The binder, a nanobody, covers a surface of a bacterial DUF1993 domain-containing protein where neighboring helices meet two loops. One loop is rich in aromatic residues, the other carries prolines and a valine, and the helices present both charged and nonpolar side chains.

Target sequence: MNRDIVAQFIKMLTNLDQCLAKAEAHAAAKKFNVENFFGDRLIVDMLPFSKQVLICCDSARAVVATASLSEPPVLGDDPKTMADLRAHVAKTLTYLQSKLDADFSQYASGHYYPYWAGGKGMDGHTCVHEYGIPNFYFHLTMTYALLRKAGVELGKGDYLGAINLQ

Starting nanobody sequence: QVQLQESGGGLVQAGGSLRLSCAKSGRNVSVLAMGWFRQAPGKEREFVAAIEFDDGNTNYADSVKGRFTILRDKGMNTAYLQMNSLEPEDTAVYYCAAALRSYSGFGILLFWGQGTQVTVSS

This is the structural model for those sequences.
């Protein structure tokens, strides 16, 4: 865990915000309620689009807070609209930017107790590398996939963003 | 900006009962889950019980099953630990821990109270 992983989270969430902007433009061009995206699901038993975005953001904040041995920020919002989701992404980006120069050297020996694990815990390495980072990319991909399924004109380039080609 | 306040600790005779409570205050965000841990002098912190606030699912350490009950009040963002048939081995500082409302599956118990002493005399 290092500054480069935080920078990558910032890049990927910046790309997500631009995908959300394209979703807004798509709804306007097709003349439907943009809020139709908010509750959309890949299939009936998967979490809705809004939860995919929120879990993605929370995973980035939780990884960085865990890796810097700090409490994650409590954002105090309750998103109800697509605009609220973009605001939540923006707050997450502000937090991640504030942590680019944090000390990530001491987290591996930490011990963390998920509420769902029946008292079992994870060390800091497991919490960050086995759970948190994969969880971020899973929900980020689900967000992309749901917009693509809904007809937003997205490609892999919207997901990856600019790549430094030489 | 988020505080957990434990109460209800104290001195009790073996076989007696106590009820601990843990109330969340501060930021306007609801609780996702709460749990109780305990630490006796010179021992590692150990899990006691946890409850998920949405569905009421509970987990208990084997050492307290059948004697302790964890309850929640969703509206008050409060958990209770009813401790019955107390034994001297239950003597410890009891810590409340919470996970706040999150839309992710990363629900780590990250917020901790200051602890309340429970002493069980023989």
């Amino acid at each position: 865990m290092n500054r480069d992983i935080v920078a990558q989270f910032i890049k990927m969430l910046t790309n997500l915000d631009q995908c959300l902007a394209k979703a807004e433009a798509h709804a306007a061009a097709k003349k439907f309620n943009v809020e139709n995206f908010f509750g959309d699901r890949l299939i009936v038993d998967m979490l809705p689009f809004s939860k995919q975005v929120l879990i993605c953001c929370d995973s980035a904040r939780a990884v960085v807070a865990t890796a810097s041995l700090s409490e994650p920020p409590v954002l105090g919002d309750d998103p109800k609209t697509m605009a609220d989701l973009r605001a939540h992404v923006a707050k997450t980006l502000t937090y991640l930017q504030s942590k680019l120069d944090a000390d990530f050297s001491q987290y591996a020996s930490g011990h963390y107790y998920p509420y769902w694990a029946g008292g079992k815990g994870m060390d800091g390495h497991t919490c960050v590398h086995e759970y948190g980072i994969p969880n971020f990319y899973f929900h980020l991909t689900m967000t992309y996939a749901l917009l693509r399924k809904a007809g937003v004109e997205l490609g892999k380039g919207d997901y990856l963003g600019a790549i430094n080609l030489q | 900006q988020v505080q957990l306040q434990e109460s209800g600790g104290g001195l009790v005779q073996a076989g007696g009962s106590l009820r601990l409570s843990c109330a969340k205050s501060g930021r306007n965000v609801s609780v996702l889950a709460m749990g109780w841990f305990r630490q006796a002098p010179g021992k590692e912190r150990e899990f006691v019980a946890a409850i998920e606030f949405d569905d009421g699912n509970t987990n208990y350490a084997d050492s307290v099953k059948g004697r302790f009950t964890i309850l929640r009040d969703k509206g008050m963002n409060t958990a209770y630990l009813q401790m019955n048939s107390l034994e001297p081995e239950d003597t410890a500082v009891y810590y409340c821990a919470a996970a706040l409302r999150s839309y992710s599956g990363f629900g780590i118990l990250l917020f901790w109270g200051q602890g309340t002493q429970v002493t069980v005399s023989s």

Residues are numbered sequentially along each chain, not by an antibody scheme. Every swap is in the binder, and each variant is compared with the working design, the best one so far. All structures and outcomes are computed, and none has been tested experimentally.

## Variant 1: Gly105Ile

Gly105, in CDR3, forms a backbone hydrogen bond with target Tyr131. Gly105Ile is predicted to be tolerated, with no clear gain, and is not kept. Isoleucine preserves that bond and meets target Ile55, Asp58 and Ser59, while binder Ser104 loses its hydrogen bond to Asp58. The gains and the loss may cancel.

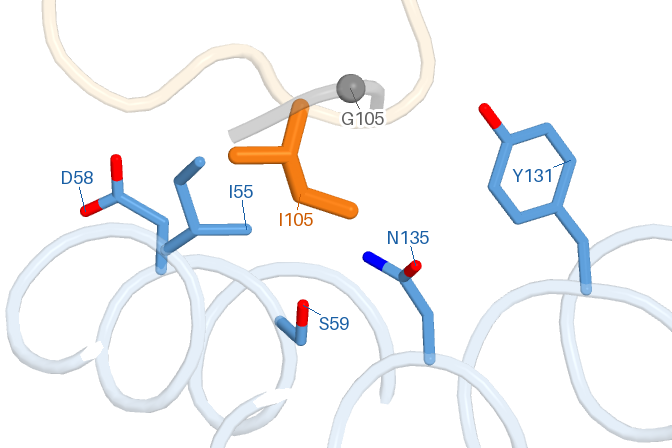
Gly105Ile near target Ile55, Asp58, Ser59 and Tyr131, with the old side chain in gray, the new one in orange and target residues in blue. Here and below, any dashes link polar atoms that lie close in one sampled model; a bond that most other predictions lack is treated as absent in the text.

## Variant 2: Tyr103Asn/Leu109Asp

In CDR3, Tyr103 touches target Lys51 and Leu54 and hydrogen-bonds to Asp78. Leu109 lies against target Tyr115 and pairs its backbone with that of Tyr113. Predicted affinity decreases sharply, and the binder has no reliable placement. Both swaps trade nonpolar surface for a small polar group, which is probably costly, but their effects cannot be separated.

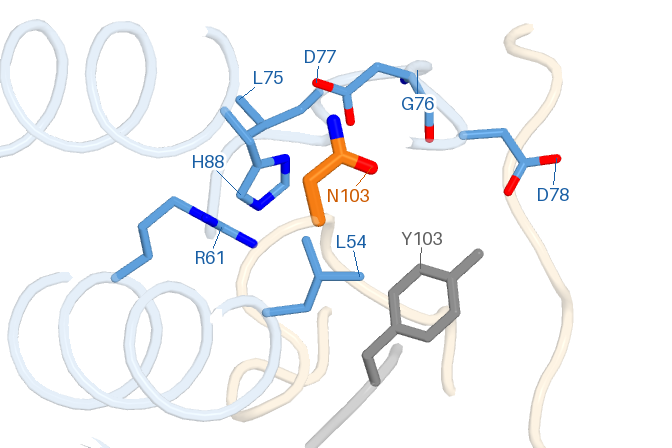
Tyr103Asn, overlaid on the earlier pose, near target Leu54, Arg61 and Asp78.

## Variant 3: Gly107Arg

Gly107 in CDR3 makes a backbone-to-backbone hydrogen bond with target Tyr115. The arginine variant is predicted to bind far worse, and its position on the target is uncertain. Such close backbone pairing may leave no room for a long side chain.

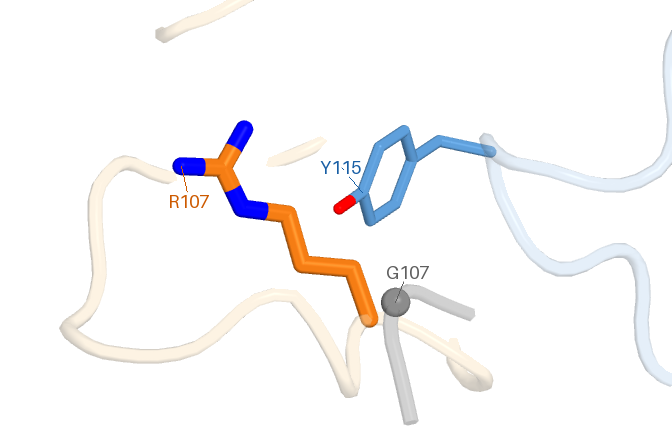
Gly107Arg beside target Tyr115.

## Variant 4: Leu32Phe

Leu32, in CDR1, rests against target Tyr115. With phenylalanine, predicted affinity is essentially unchanged, and the starting sequence remains the working design. The ring also meets Tyr115, while binder Arg45 reaches target Tyr113 and the backbone of binder Ser104 bonds to target Asp58. Extra bulk here appears to offer little.

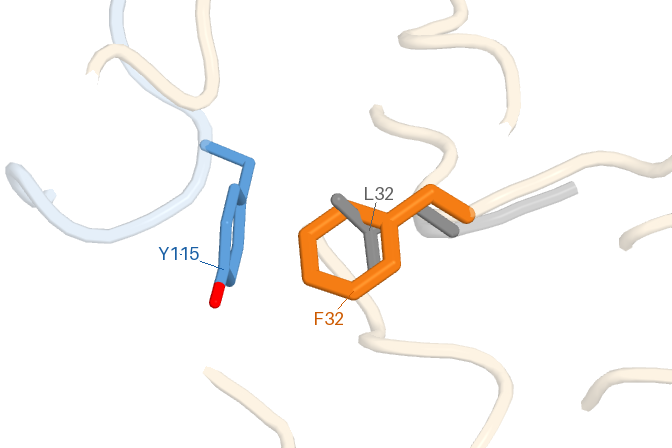
Leu32Phe beside target Tyr115.

## Variant 5: Leu32Val

The same leucine, in contact with target Tyr115, now becomes valine. Predicted affinity increases greatly, and this variant becomes the working design.

Val32 still touches Tyr115, and binder Ala99 joins it. Binder Arg27 gains a hydrogen bond to the backbone of target Leu75, and binder Tyr103 settles against target Asp58, although binder Ser104 loses its bond to that aspartate. A shorter side chain may let CDR1 and CDR3 seat better, which neither leucine nor phenylalanine seems to allow.

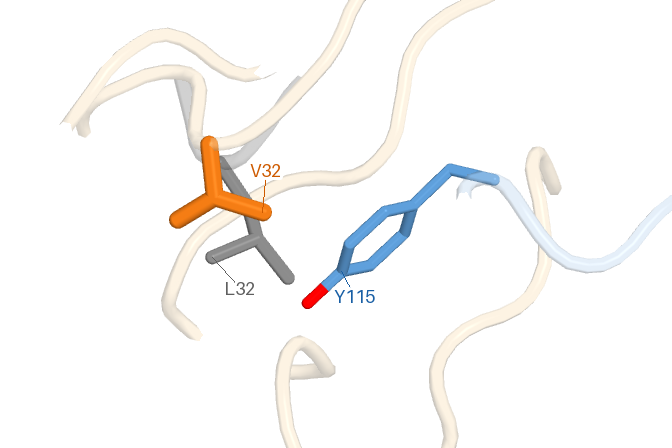
Leu32Val beside target Tyr115.

## Variant 6: Gly105Pro

In the working design, Gly105 only grazes target Ile55, Tyr131 and Asn135. Proline is predicted to be severely damaging. It contacts target Ala62 instead, and the interface rearranges: binder Phe106 gains a backbone bond to target Trp116, among other new contacts, but binder Arg27, Asn59 and Ala99 lose contacts. Since isoleucine was tolerated, the likely problem is the way proline restricts the backbone, rather than its size.

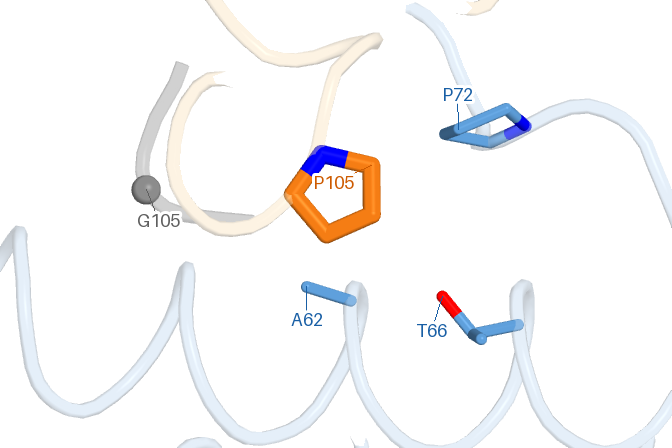
Gly105Pro, with the old binder overlaid on the new pose, near target Ala62, Thr66 and Pro72.

## Variant 7: Phe106Leu

Phe106 in CDR3 sits against target Ser59, Ala62, Tyr131 and Gly132, with a backbone hydrogen bond to Tyr131. The leucine variant is a poorer predicted binder. It keeps these contacts and adds target Asn135, but binder Arg27 and Tyr103 lose hydrogen bonds. A flat ring may fill this space between helices better and so steady the neighboring loops.

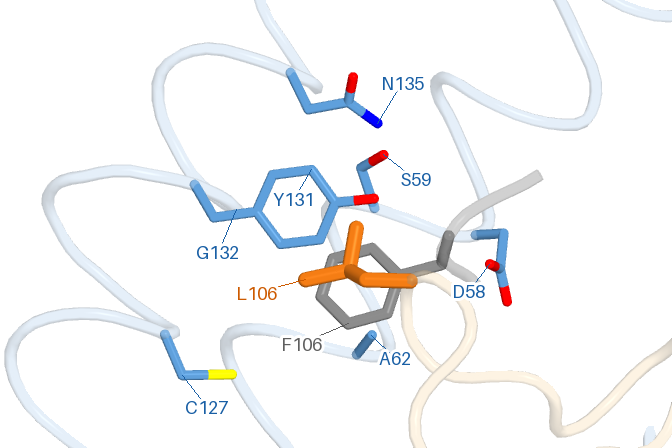
Phe106Leu among target Ser59, Ala62, Tyr131, Gly132 and Asn135.

## Variant 8: Val29Ser/Ala50Pro

Val29 in CDR1 touches target Val74, whereas Ala50 in CDR2 has no consistent target contact. The pair is expected to hurt badly, and no dependable binding mode emerges. Serine gives up nonpolar surface and proline could distort the nanobody's strand, so either might be responsible.

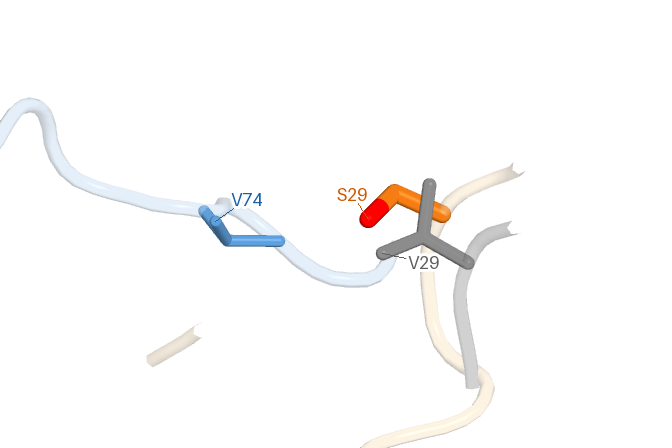
Val29Ser, overlaid on the earlier pose, beside target Val74.

## Variant 9: Val29Pro

Val29, which contacts target Val74, is now changed alone. Predicted affinity decreases. Proline hardly reaches Val74, binder Arg27 loses its hold on target Val74 and Leu75, and binder Tyr103 loses its bond to target Arg61. Valine probably both supplies a nonpolar contact and helps shape CDR1.

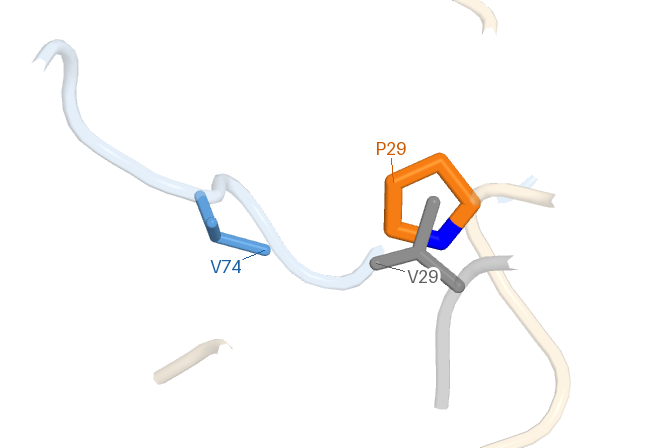
Val29Pro beside target Val74.

## Variant 10: Ala33Leu

Ala33 in CDR1 is another residue against target Tyr115. Leucine here is predicted to be highly damaging, leaving the complex without a trustworthy arrangement. The larger side chain likely crowds the space that the tyrosine occupies.

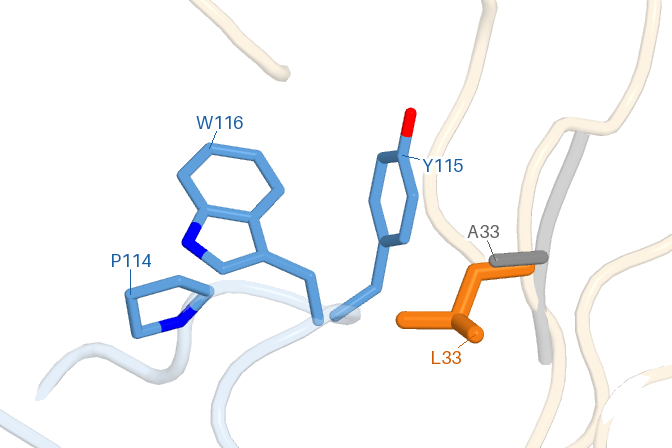
Ala33Leu, overlaid on the earlier pose, near target Pro114, Tyr115 and Trp116.

## Variant 11: Tyr103Ile

Tyr103 now spans target Asp58, Arg61, Ala62, Pro72 and Pro73, hydrogen-bonding to Arg61 and the Pro73 backbone. With isoleucine, the design is predicted to bind worse. Only the Asp58 and Pro72 contacts remain, and binder Arg27 loses its bond to target Leu75, although binder Phe106 and Ile108 gain contacts. A short, branched side chain seems unable to bridge helix and loop as fully as a ring does.

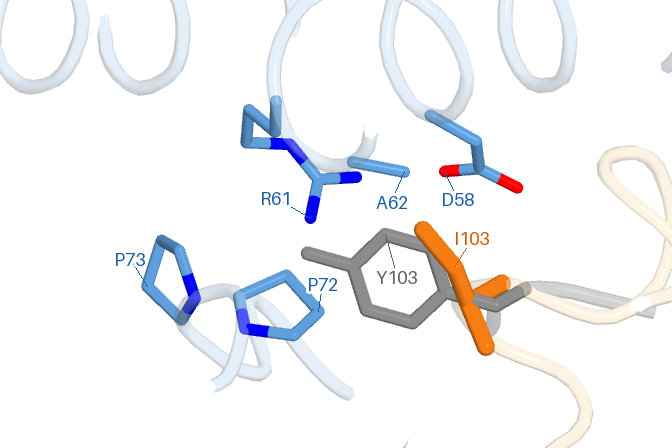
Tyr103Ile among target Asp58, Arg61, Ala62, Pro72 and Pro73.

## Variant 12: Ser102Glu

Ser102 in CDR3 makes only slight contact with target Asp58, Arg61 and Val74. The swap to glutamate is predicted to be advantageous and joins Leu32Val in the working design.

Glu102 forms a salt bridge with target Arg61, lies against Val74 and Leu75, and hydrogen-bonds to the backbone of Leu75 and Gly76. Its longer reach and negative charge suit both the arginine and the loop's backbone amides. These interactions apparently outweigh repulsion from nearby target Asp58 and Asp77.

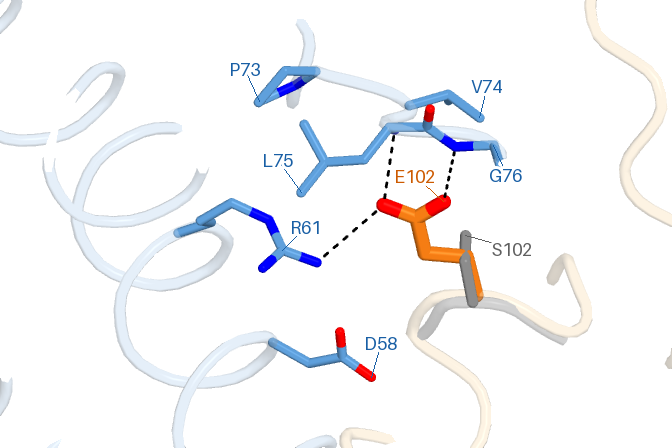
Ser102Glu near target Asp58, Arg61, Val74, Leu75 and Gly76.

## Variant 13: Gly107Tyr

Gly107, still paired with the backbone of target Tyr115, is replaced by tyrosine. Predicted affinity decreases steeply, and the binder cannot be placed with confidence. The similar result with arginine suggests that the position lacks room for a large side chain, whether charged or aromatic.

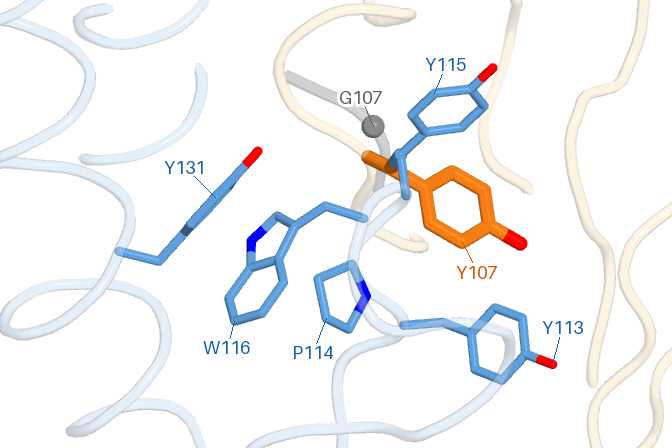
Gly107Tyr near target Tyr113, Pro114, Tyr115, Trp116 and Tyr131.

## Variant 14: Glu102Val/Ser104Tyr

Glu102 engages target Arg61 and the loop from Val74 to Gly76, while its CDR3 neighbor Ser104 brushes target Asp58 and Tyr115. This variant is a much poorer predicted binder, with no well-defined pose. Valine cannot form the salt bridge and tyrosine may crowd the helix, but the share of each is unknown.

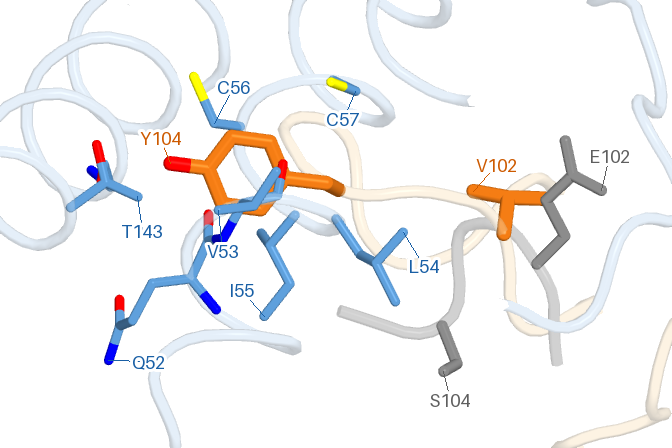
Glu102Val/Ser104Tyr, overlaid on the earlier pose, near target Leu54, Ile55, Cys57 and His139.

## Variant 15: Tyr103Phe/Gly105Asp

Tyr103 lies across target Asp58, Arg61, Ala62, Pro72 and Pro73, with hydrogen bonds to Asp58, Arg61 and Pro73. Gly105 skims target Ile55 and Asn135. Together, the swaps are expected to help, and both enter the working design.

Phe103 keeps most of the ring contacts and the backbone bond to Asp58, and it adds target Val74 while losing the bonds to Arg61 and Pro73. Asp105 rests against Ile55, and binder Trp112 gains a backbone bond to target Glu71. The tyrosine hydroxyl thus seems dispensable here, but the contacts do not clearly explain the gain, and neither swap can be credited alone.

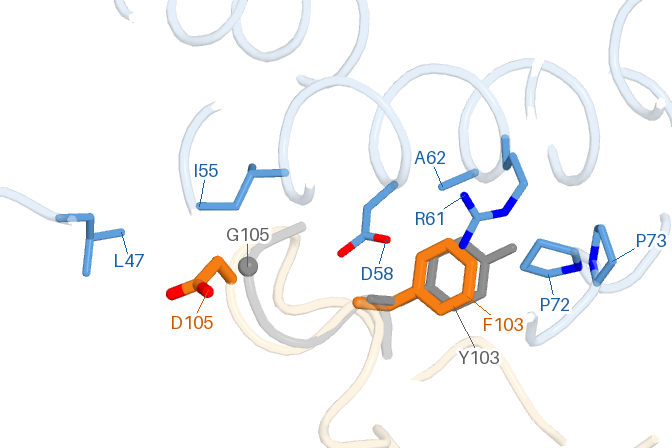
Tyr103Phe/Gly105Asp near target Ile55, Asp58, Arg61, Ala62 and Pro72.

## Variant 16: Glu102Met

Glu102 retains its salt bridge to target Arg61 and its bonds to the Leu75 and Gly76 backbone. Methionine is expected to hurt substantially. It touches only target Asp58, and contacts shift elsewhere, with binder Asn59 leaving target Gly118 and binder Ala99 leaving target Tyr115. Methionine has similar reach but no charge, which suggests that the carboxylate is what matters.

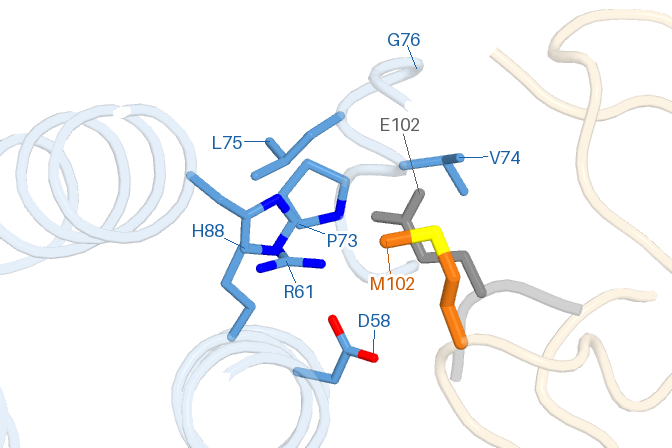
Glu102Met near target Asp58, Arg61, Val74, Leu75 and Gly76.

## What the predictions favor

The best design carries Leu32Val/Ser102Glu/Tyr103Phe/Gly105Asp. It is predicted to bind far better than the starting nanobody, and its interface is modelled with confidence.

Final sequence: QVQLQESGGGLVQAGGSLRLSCAKSGRNVSVVAMGWFRQAPGKEREFVAAIEFDDGNTNYADSVKGRFTILRDKGMNTAYLQMNSLEPEDTAVYYCAAALREFSDFGILLFWGQGTQVTVSS

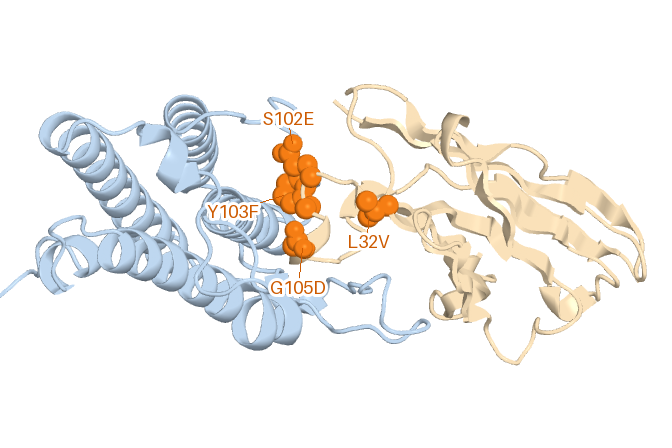
The whole final complex, with the target in pale blue, the binder in pale orange and side chains that differ from the start as orange spheres.

Around target Tyr115, the predictions favor compact binder residues: valine at 32, alanine at 33 and glycine at 107. Binder Gly107 and Leu109 pair with the backbone of this aromatic loop, and framework Phe37, Phe47 and Trp112 flank it, although those framework positions were not varied. Target Val74 draws nonpolar contacts, including that of binder Val29.

Along the helices, the predictions favor aromatic rings at binder positions 103 and 106, the first spanning target Asp58 to Pro72 and the second lying against Ala62, Tyr131 and Gly132. Position 102 is best served by glutamate, which links target Arg61 to the backbone of Leu75 and Gly76. Position 105 is more permissive, accepting glycine, isoleucine or, alongside Phe103, aspartate.

The changes to avoid, according to these predictions, are bulk at binder positions 33 and 107, proline at 29 or 105, aliphatic replacements for the rings at 103 and 106, and loss of the carboxylate at 102.